# Reshaping a nanobody against a BON domain protein

The target is a BON domain-containing protein from Pirellulaceae, possibly just one domain of it: MNRNLQSIEFRVKSSLTRVGCVDLIVTDFGDGDVEIAGHVDSYNDRVLAITVTRALPGVRRITDSMRH

The starting binder is this nanobody (VHH): QVQLVETGGGLVQAGGSLRLSCAASGRLSSDYAMAWFRQAPGTEREFVALIFRDGSTLYADSVKGRFVISRDNDKNMAYLQMNSLKSEDTAIYYCGALRLRYDSGSSIRVNFDYWGQGTQVTVSS

Folding the sequences together gives this model.
């Protein structure tokens, strides 16, 4: 895997895409602080996105800006 | 102190089935959920399935329709029935116990309190 493509934003986005959470915007604020924004169709999809992101190494805090 | 122990992994032909079990060696109190993750060499650990205390479930798209998660709250057990297995399902499967909290400002906080050591699933073609 290309080292330039292994940013926390890329890793989070890749993991979200793999579980079907597409069209989400991931922003890395540094120090393990990430934001997830964009559209979700349900509360369950929102929970899935947060759970997948929290499980990745280096993620410490998630700001949930997703809209239903 | 709670420990989670995964069992049921092994070698299976493509198209076959396996059932994984996750046993908690202590009491998990309050509103925990149980989840399965998997990790193949050279990849990130990826979500597979989650089951809440009330029995509702979430699945990764890659396993929907093939995998079924379940739990037995009285026995502190979670199970993952894996059907129609494919070579891309080959991984170490980990069981986790997590709490979800609804913080002010509409945020959801997830904490993984416990993880198991994993069980290997190998799918041959």
């Amino acid at each position: 895997m290309n080292r330039n493509l292994q940013s926390i934003e890329f890793r989070v986005k890749s993991s979200l895409t793999r579980v079907g959470c597409v069209d989400l915007i991931v922003t890395d604020f540094g120090d393990g602080d990430v934001e997830i924004a964009g559209h979700v169709d349900s509360y369950n999809d929102r929970v899935l996105a947060i759970t997948v992101t929290r499980a990745l190494p280096g993620v410490r805090r998630i700001t949930d800006s997703m809209r239903h | 102190q709670v420990q989670l122990v995964e069992t049921g992994g092994g070698l299976v032909q493509a198209g076959g089935s396996l059932r994984l079990s996750c046993a908690a060696s202590g009491r998990l109190s309050s509103d925990y959920a149980m989840a399965w993750f998997r990790q193949a060499p050279g990849t990130e650990r990826e979500f597979v399935a989650l089951i809440f205390r009330d029995g509702s479930t979430l699945y990764a798209d890659s396993v929907k329709g093939r995998f079924v998660i379940s739990r037995d709250n009285d026995k502190n057990m979670a199970y993952l029935q894996m059907n129609s297995l494919k070579s891309e399902d080959t991984a170490i499967y980990y069981c986790g116990a997590l709490r979800l909290r609804y913080d002010s400002g509409s945020s959801i906080r997830v904490n993984f309190d416990y993880w198991g050591q994993g069980t290997q699933v190998t799918v041959s073609s």

The site is mostly helical. The target helix running from Tyr43 to Ala55 offers a largely nonpolar face to the nanobody's CDR2, CDR3 and framework. On a neighbouring helix, target Arg11 and Arg18 form salt bridges with framework Glu44 and Glu46.

Numbering is sequential along each chain and follows no antibody scheme. All structures and binding changes here are computational predictions, with nothing measured.

## Y102E

The first swap puts glutamate in place of CDR3 Tyr102, which has no lasting contact with the target. Predicted affinity rises, and this mutant becomes the current lead.

Glu102 only grazes target Tyr43, and binder Asp61 stops packing against target Val19, so the contacts hardly explain the gain. The negative charge may suit nearby target Arg46.

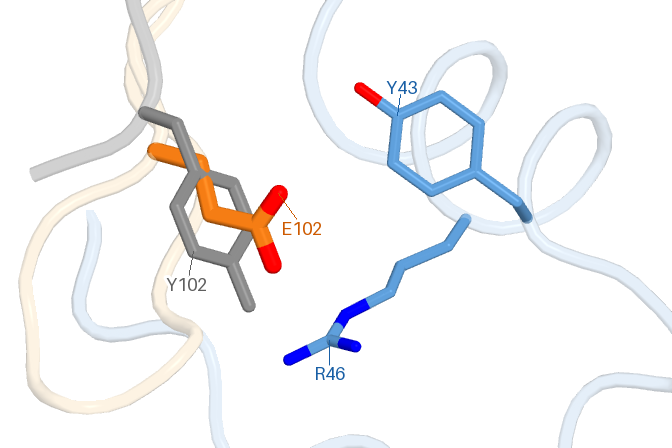
Y102E, with the old side chain in gray, the new one in orange, and target Tyr43 and Arg46 in blue. In every panel, a dashed line is a polar contact in that particular model; the discussion ignores those that don't recur across predictions.

## S106T

Ser106 in CDR3, whose backbone hydrogen-bonds to target Arg46, becomes threonine. Predicted affinity is essentially unchanged, so serine stays. Thr106 makes the same bond, and its extra methyl apparently adds nothing.

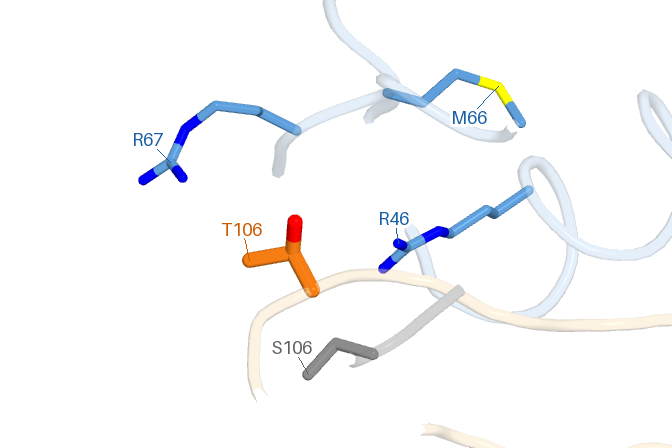
S106T with target Arg46, Met66 and Arg67.

## V110P

Proline replaces CDR3 Val110, which rests on target Ile50 and Thr51. The mutant underperforms badly in silico and is dropped. It cannot be placed reliably on the target, perhaps because proline restricts the backbone and removes its NH, distorting the loop.

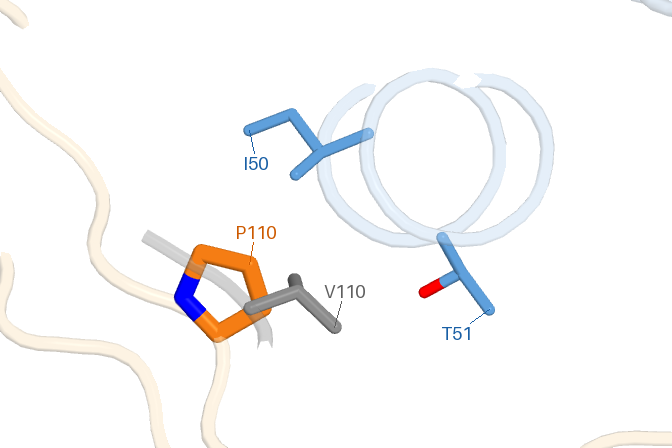
V110P beside target Ile50 and Thr51.

## S107W

CDR3 Ser107 brushes target Arg46 and Asp64, and here becomes tryptophan. Predicted affinity falls, and the current lead stands. The binding geometry is uncertain, but the indole may be too bulky for this polar spot.

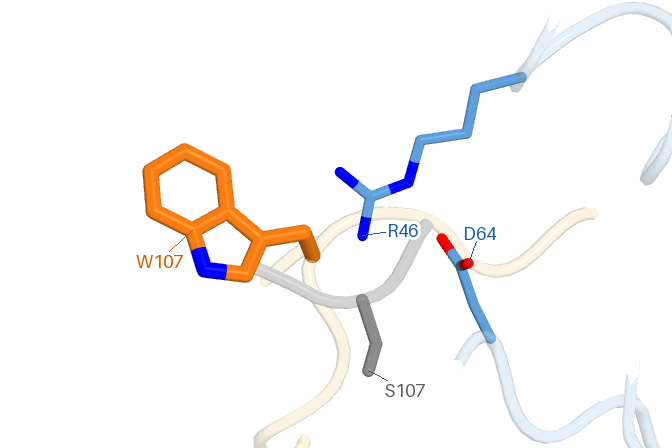
S107W near target Arg46 and Asp64.

## L100K

Leu100 in CDR3 lies against target Val47. With lysine there, predicted affinity is much lower, so the swap is discarded. No dependable model of the complex emerges; pressing a charge against nonpolar surface is a plausible cause.

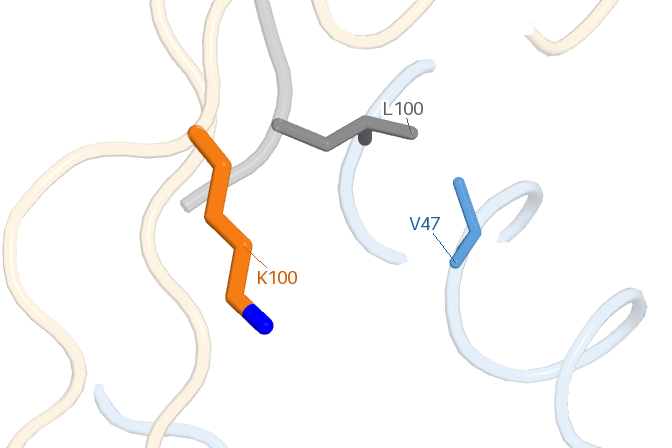
L100K with target Val47.

## L58I, I108V and F112I

Three swaps come together. CDR2 Leu58, touching target Asn44 and Leu48, becomes isoleucine. CDR3 Ile108, which contacts target Tyr43, Arg46, Val47 and Ile50 and hydrogen-bonds through its backbone to target Asp64, becomes valine. CDR3 Phe112, lying across target Thr51, Arg54 and Ala55, becomes isoleucine. The triple mutant outperforms the current lead in silico, and all three swaps carry forward.

Ile58 adds target Val47. Val108 keeps target Tyr43, Arg46 and the Asp64 bond, and Ile112 keeps target Arg54 and Ala55. Framework Trp115 now reaches target Ala55, while binder Ser106 loses its bond to target Arg46. Compact branched side chains may seat the binder better, though this mutant alone cannot assign the credit.

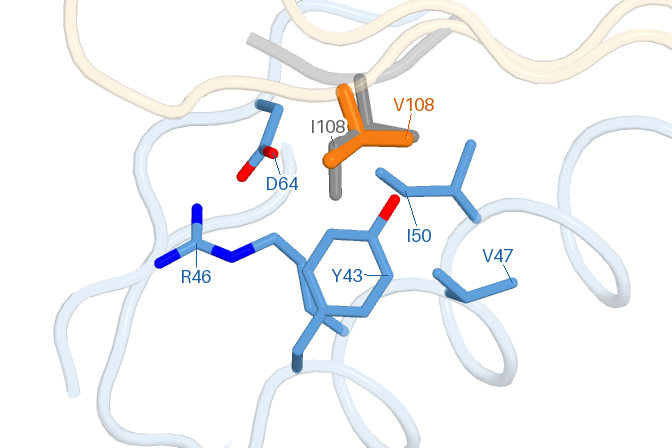
I108V among target Tyr43, Arg46, Val47, Ile50 and Asp64.

## I58L

Binder Ile58, against target Asn44, Val47 and Leu48, reverts to leucine. Predicted affinity holds about level, and isoleucine is retained. Leu58 gives up target Val47 at no evident cost, suggesting that the triple mutant's gain comes from position 108, 112 or both.

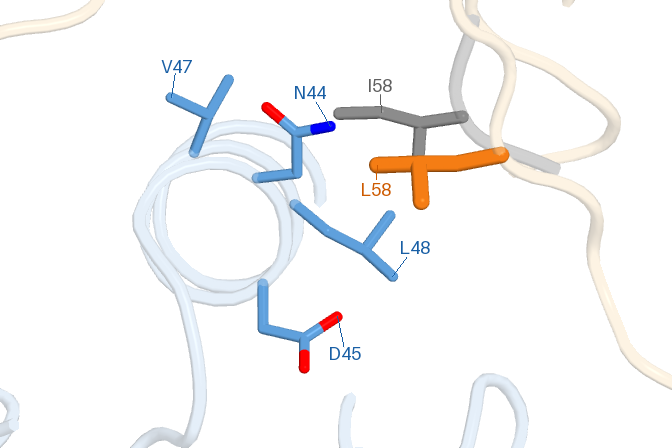
I58L with target Asn44, Asp45, Val47 and Leu48.

## S107N

Binder Ser107, now resting against target Asp64, becomes asparagine. The mutant roughly matches the current lead in silico and is not adopted. Asn107 keeps the contact and hydrogen-bonds to that aspartate's backbone, which may merely replace a bond to water.

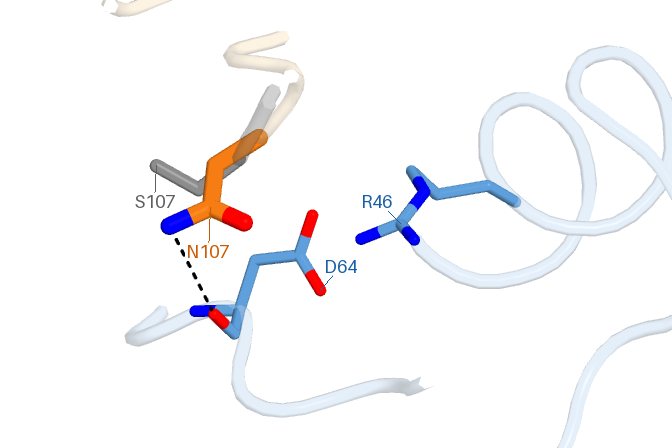
S107N beside target Arg46 and Asp64.

## V108W

Tryptophan replaces binder Val108, which touches target Tyr43 and Arg46 and bonds through its backbone to target Asp64. Predicted affinity is lower, so valine stays.

Trp108 holds a backbone bond to target Asp64 but loses the packing, suggesting that the ring does not fit. Binder Arg109 also comes close to target Arg61, a possible source of repulsion.

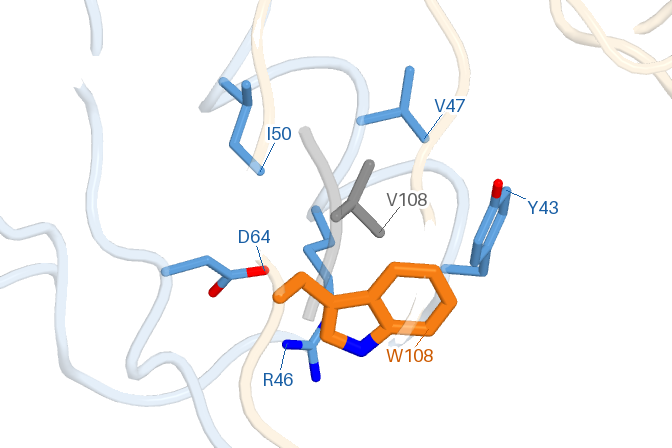
V108W with target Tyr43, Arg46, Val47, Ile50 and Asp64.

## L50R, I58E and V108I

In CDR2, Leu50, which skims target Val47 and Thr51, becomes arginine, and Ile58, on target Asn44, Val47 and Leu48, becomes glutamate. Binder Val108, contacting target Tyr43, Arg46 and Asp64, returns to isoleucine. Predicted affinity falls steeply, and none of the three is kept.

The mutant has no trustworthy placement. Two new charges facing the nonpolar helix seem likelier culprits than one added carbon, but the swaps are not separated.

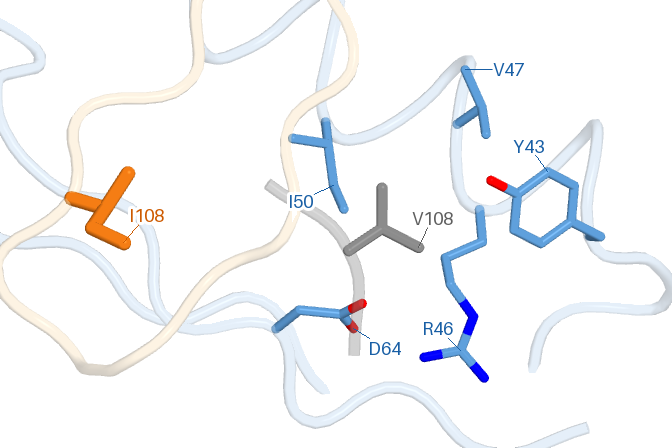
V108I, with the mutant laid onto the earlier design's pose, beside target Tyr43, Arg46, Val47, Ile50 and Asp64.

## V108F

Binder Val108, still against target Tyr43 and Arg46 and bonded to target Asp64, becomes phenylalanine. This mutant underperforms in silico and is set aside.

Phe108 contacts target Arg46 and Asp64, with a backbone bond to the latter, but leaves target Tyr43. Framework Glu44 also loses target Leu56. As with tryptophan, the ring probably cannot sit where valine does.

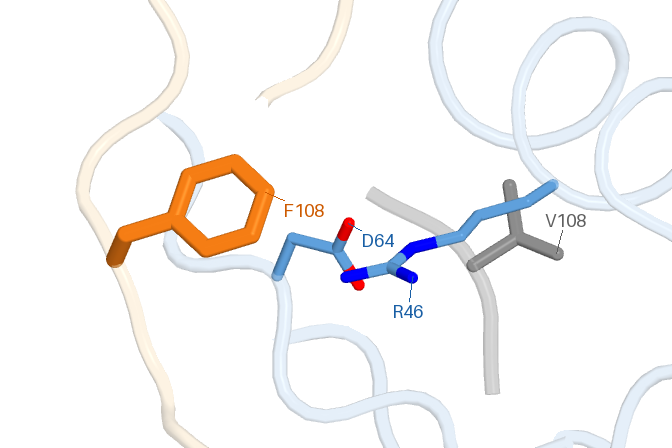
V108F, with the old binder laid onto the new pose, near target Arg46 and Asp64.

## S106G

Glycine replaces binder Ser106, by now only lightly touching target Arg46 and Asp64. Predicted affinity is higher, making this the current lead.

Gly106 has the same faint contacts, which leave the gain unexplained. Glycine may allow a loop conformation that is strained with serine or threonine.

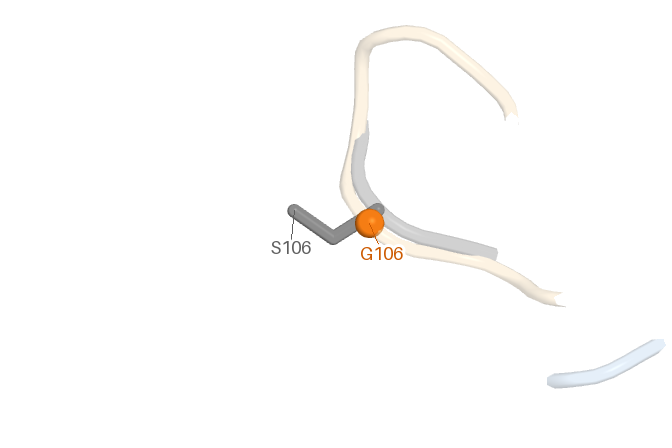
S106G, with no target residue close enough to be drawn.

## I58Y

Binder Ile58, here contacting target Asn44 and Leu48, is swapped for tyrosine. Predicted affinity falls sharply, and isoleucine remains.

Tyr58 keeps both partners, but contacts change elsewhere. Binder Phe52 loses target Tyr43, binder Ile112 loses target Ala55, and binder Glu44 trades target Leu56 for Pro57. Binder Leu50 and Val110 gain target Leu48 and Val47, respectively. The larger ring seems to force a poorer overall fit.

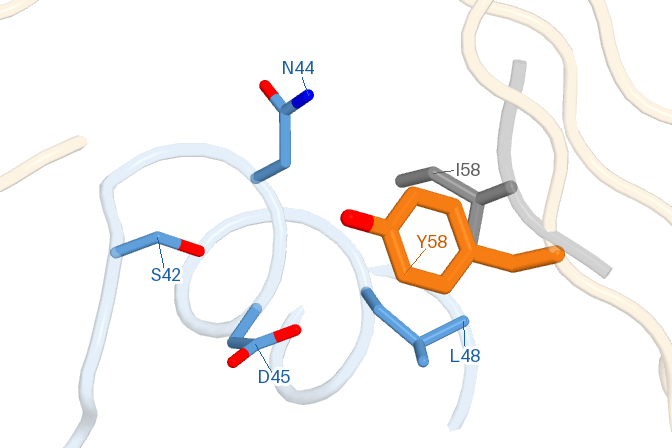
I58Y with target Ser42, Asn44, Asp45 and Leu48.

## I112L

Binder Ile112 sits on target Arg54 and Ala55 and becomes its isomer, leucine. The mutant greatly underperforms the current lead in silico and is dropped.

Leu112 scarcely reaches target Arg54, and both it and framework Trp115 are off target Ala55. Since size is unchanged, the position of the branch probably matters.

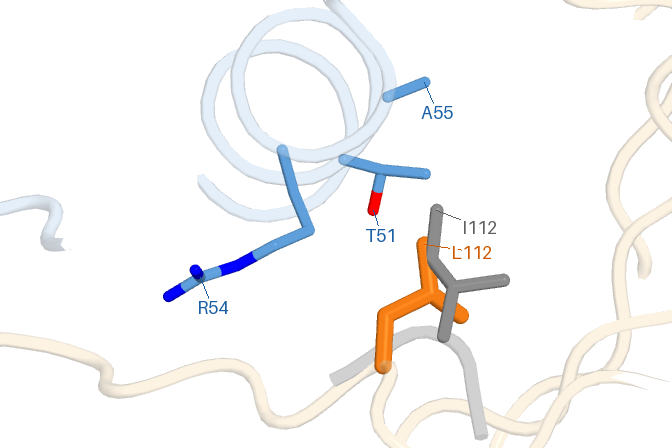
I112L beside target Thr51, Arg54 and Ala55.

## I112Y

The same Ile112, on target Arg54 and Ala55, becomes tyrosine. Predicted affinity is far lower, leaving the current lead in place.

Tyr112 finds no stable partner, and the binder shifts. Its Glu44, Phe52 and Ile58 lose target Leu56, Tyr43 and Asn44, respectively, while its Leu50 and Asp113 pick up target Leu48 and Arg54. The long, polar-tipped ring apparently cannot be accommodated at this end of the helix.

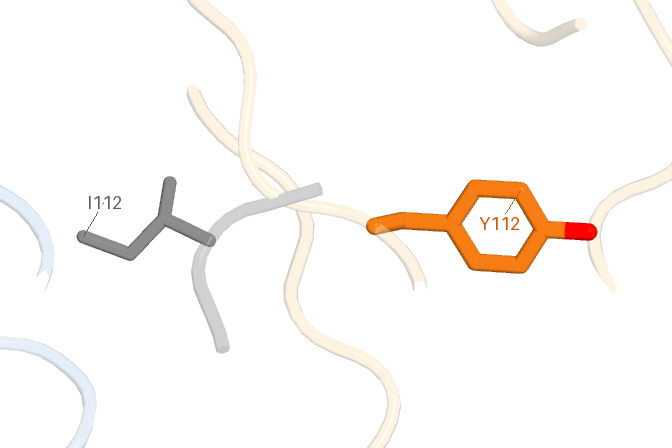
I112Y, with the old binder laid onto the new pose and no target residue near enough to draw.

## V110Y

Tyrosine replaces binder Val110, which lies on target Ile50 and Thr51 and makes a backbone hydrogen bond to target Arg54. A large fall in predicted affinity rules the swap out. The complex cannot be modelled with confidence, but the space against the helix is probably too tight for a ring.

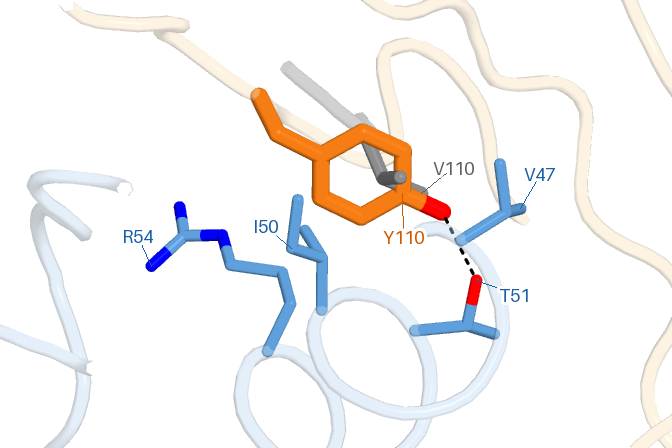
V110Y with target Val47, Ile50, Thr51 and Arg54.

## L100I

Binder Leu100, against target Val47, becomes isoleucine. The mutant outperforms the current lead in silico and replaces it.

Ile100 stays on target Val47, where binder Ile58 and Val108 join it. Target Thr51 gains binder Phe47 but loses binder Phe37 and Leu98, and binder Phe52 leaves target Asn44. Branching closer to the backbone may tighten the nonpolar cluster around target Val47.

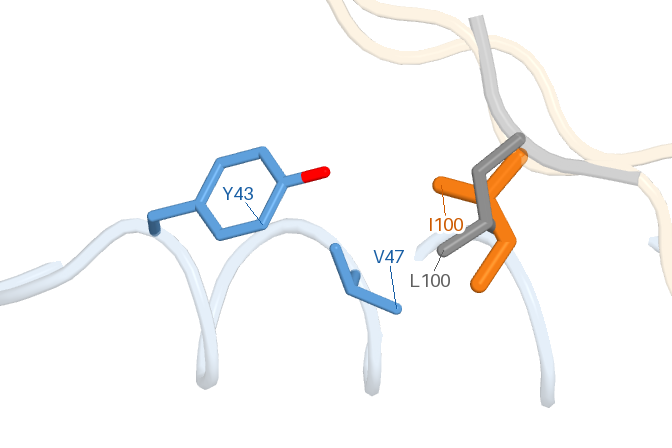
L100I near target Tyr43 and Val47.

## The final design

The best design carries L58I, L100I, Y102E, S106G, I108V and F112I: QVQLVETGGGLVQAGGSLRLSCAASGRLSSDYAMAWFRQAPGTEREFVALIFRDGSTIYADSVKGRFVISRDNDKNMAYLQMNSLKSEDTAIYYCGALRIREDSGGSVRVNIDYWGQGTQVTVSS

Its predicted affinity is far higher than the starting nanobody's, and its interface is modelled with confidence.

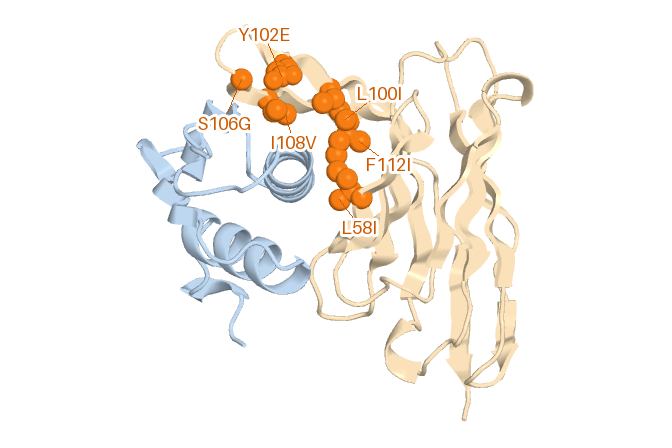
The final complex, with the target pale blue, the binder pale orange, and side chains that differ from the start as orange spheres.

## What this target wants

The predictions favor compact aliphatic side chains along the target helix. Binder Ile58, Ile100 and Val108 surround target Val47 together with binder Phe52. Binder Val110 covers target Ile50 and Thr51, and binder Ile112 meets target Arg54 and Ala55. Isoleucine is preferred to leucine at 100 and especially at 112, while either serves at 58.

Framework Phe37, Phe47 and Trp115 extend the packing, and framework Glu44 pairs with target Arg11, although none of these is varied. At the edge, the predictions favor glutamate at binder position 102 and glycine at 106, and accept serine or asparagine at 107.

They argue against the aromatic swaps tried at binder positions 58, 107, 108, 110 and 112, proline at 110, lysine at 100 and, less certainly, charges at 50 and 58.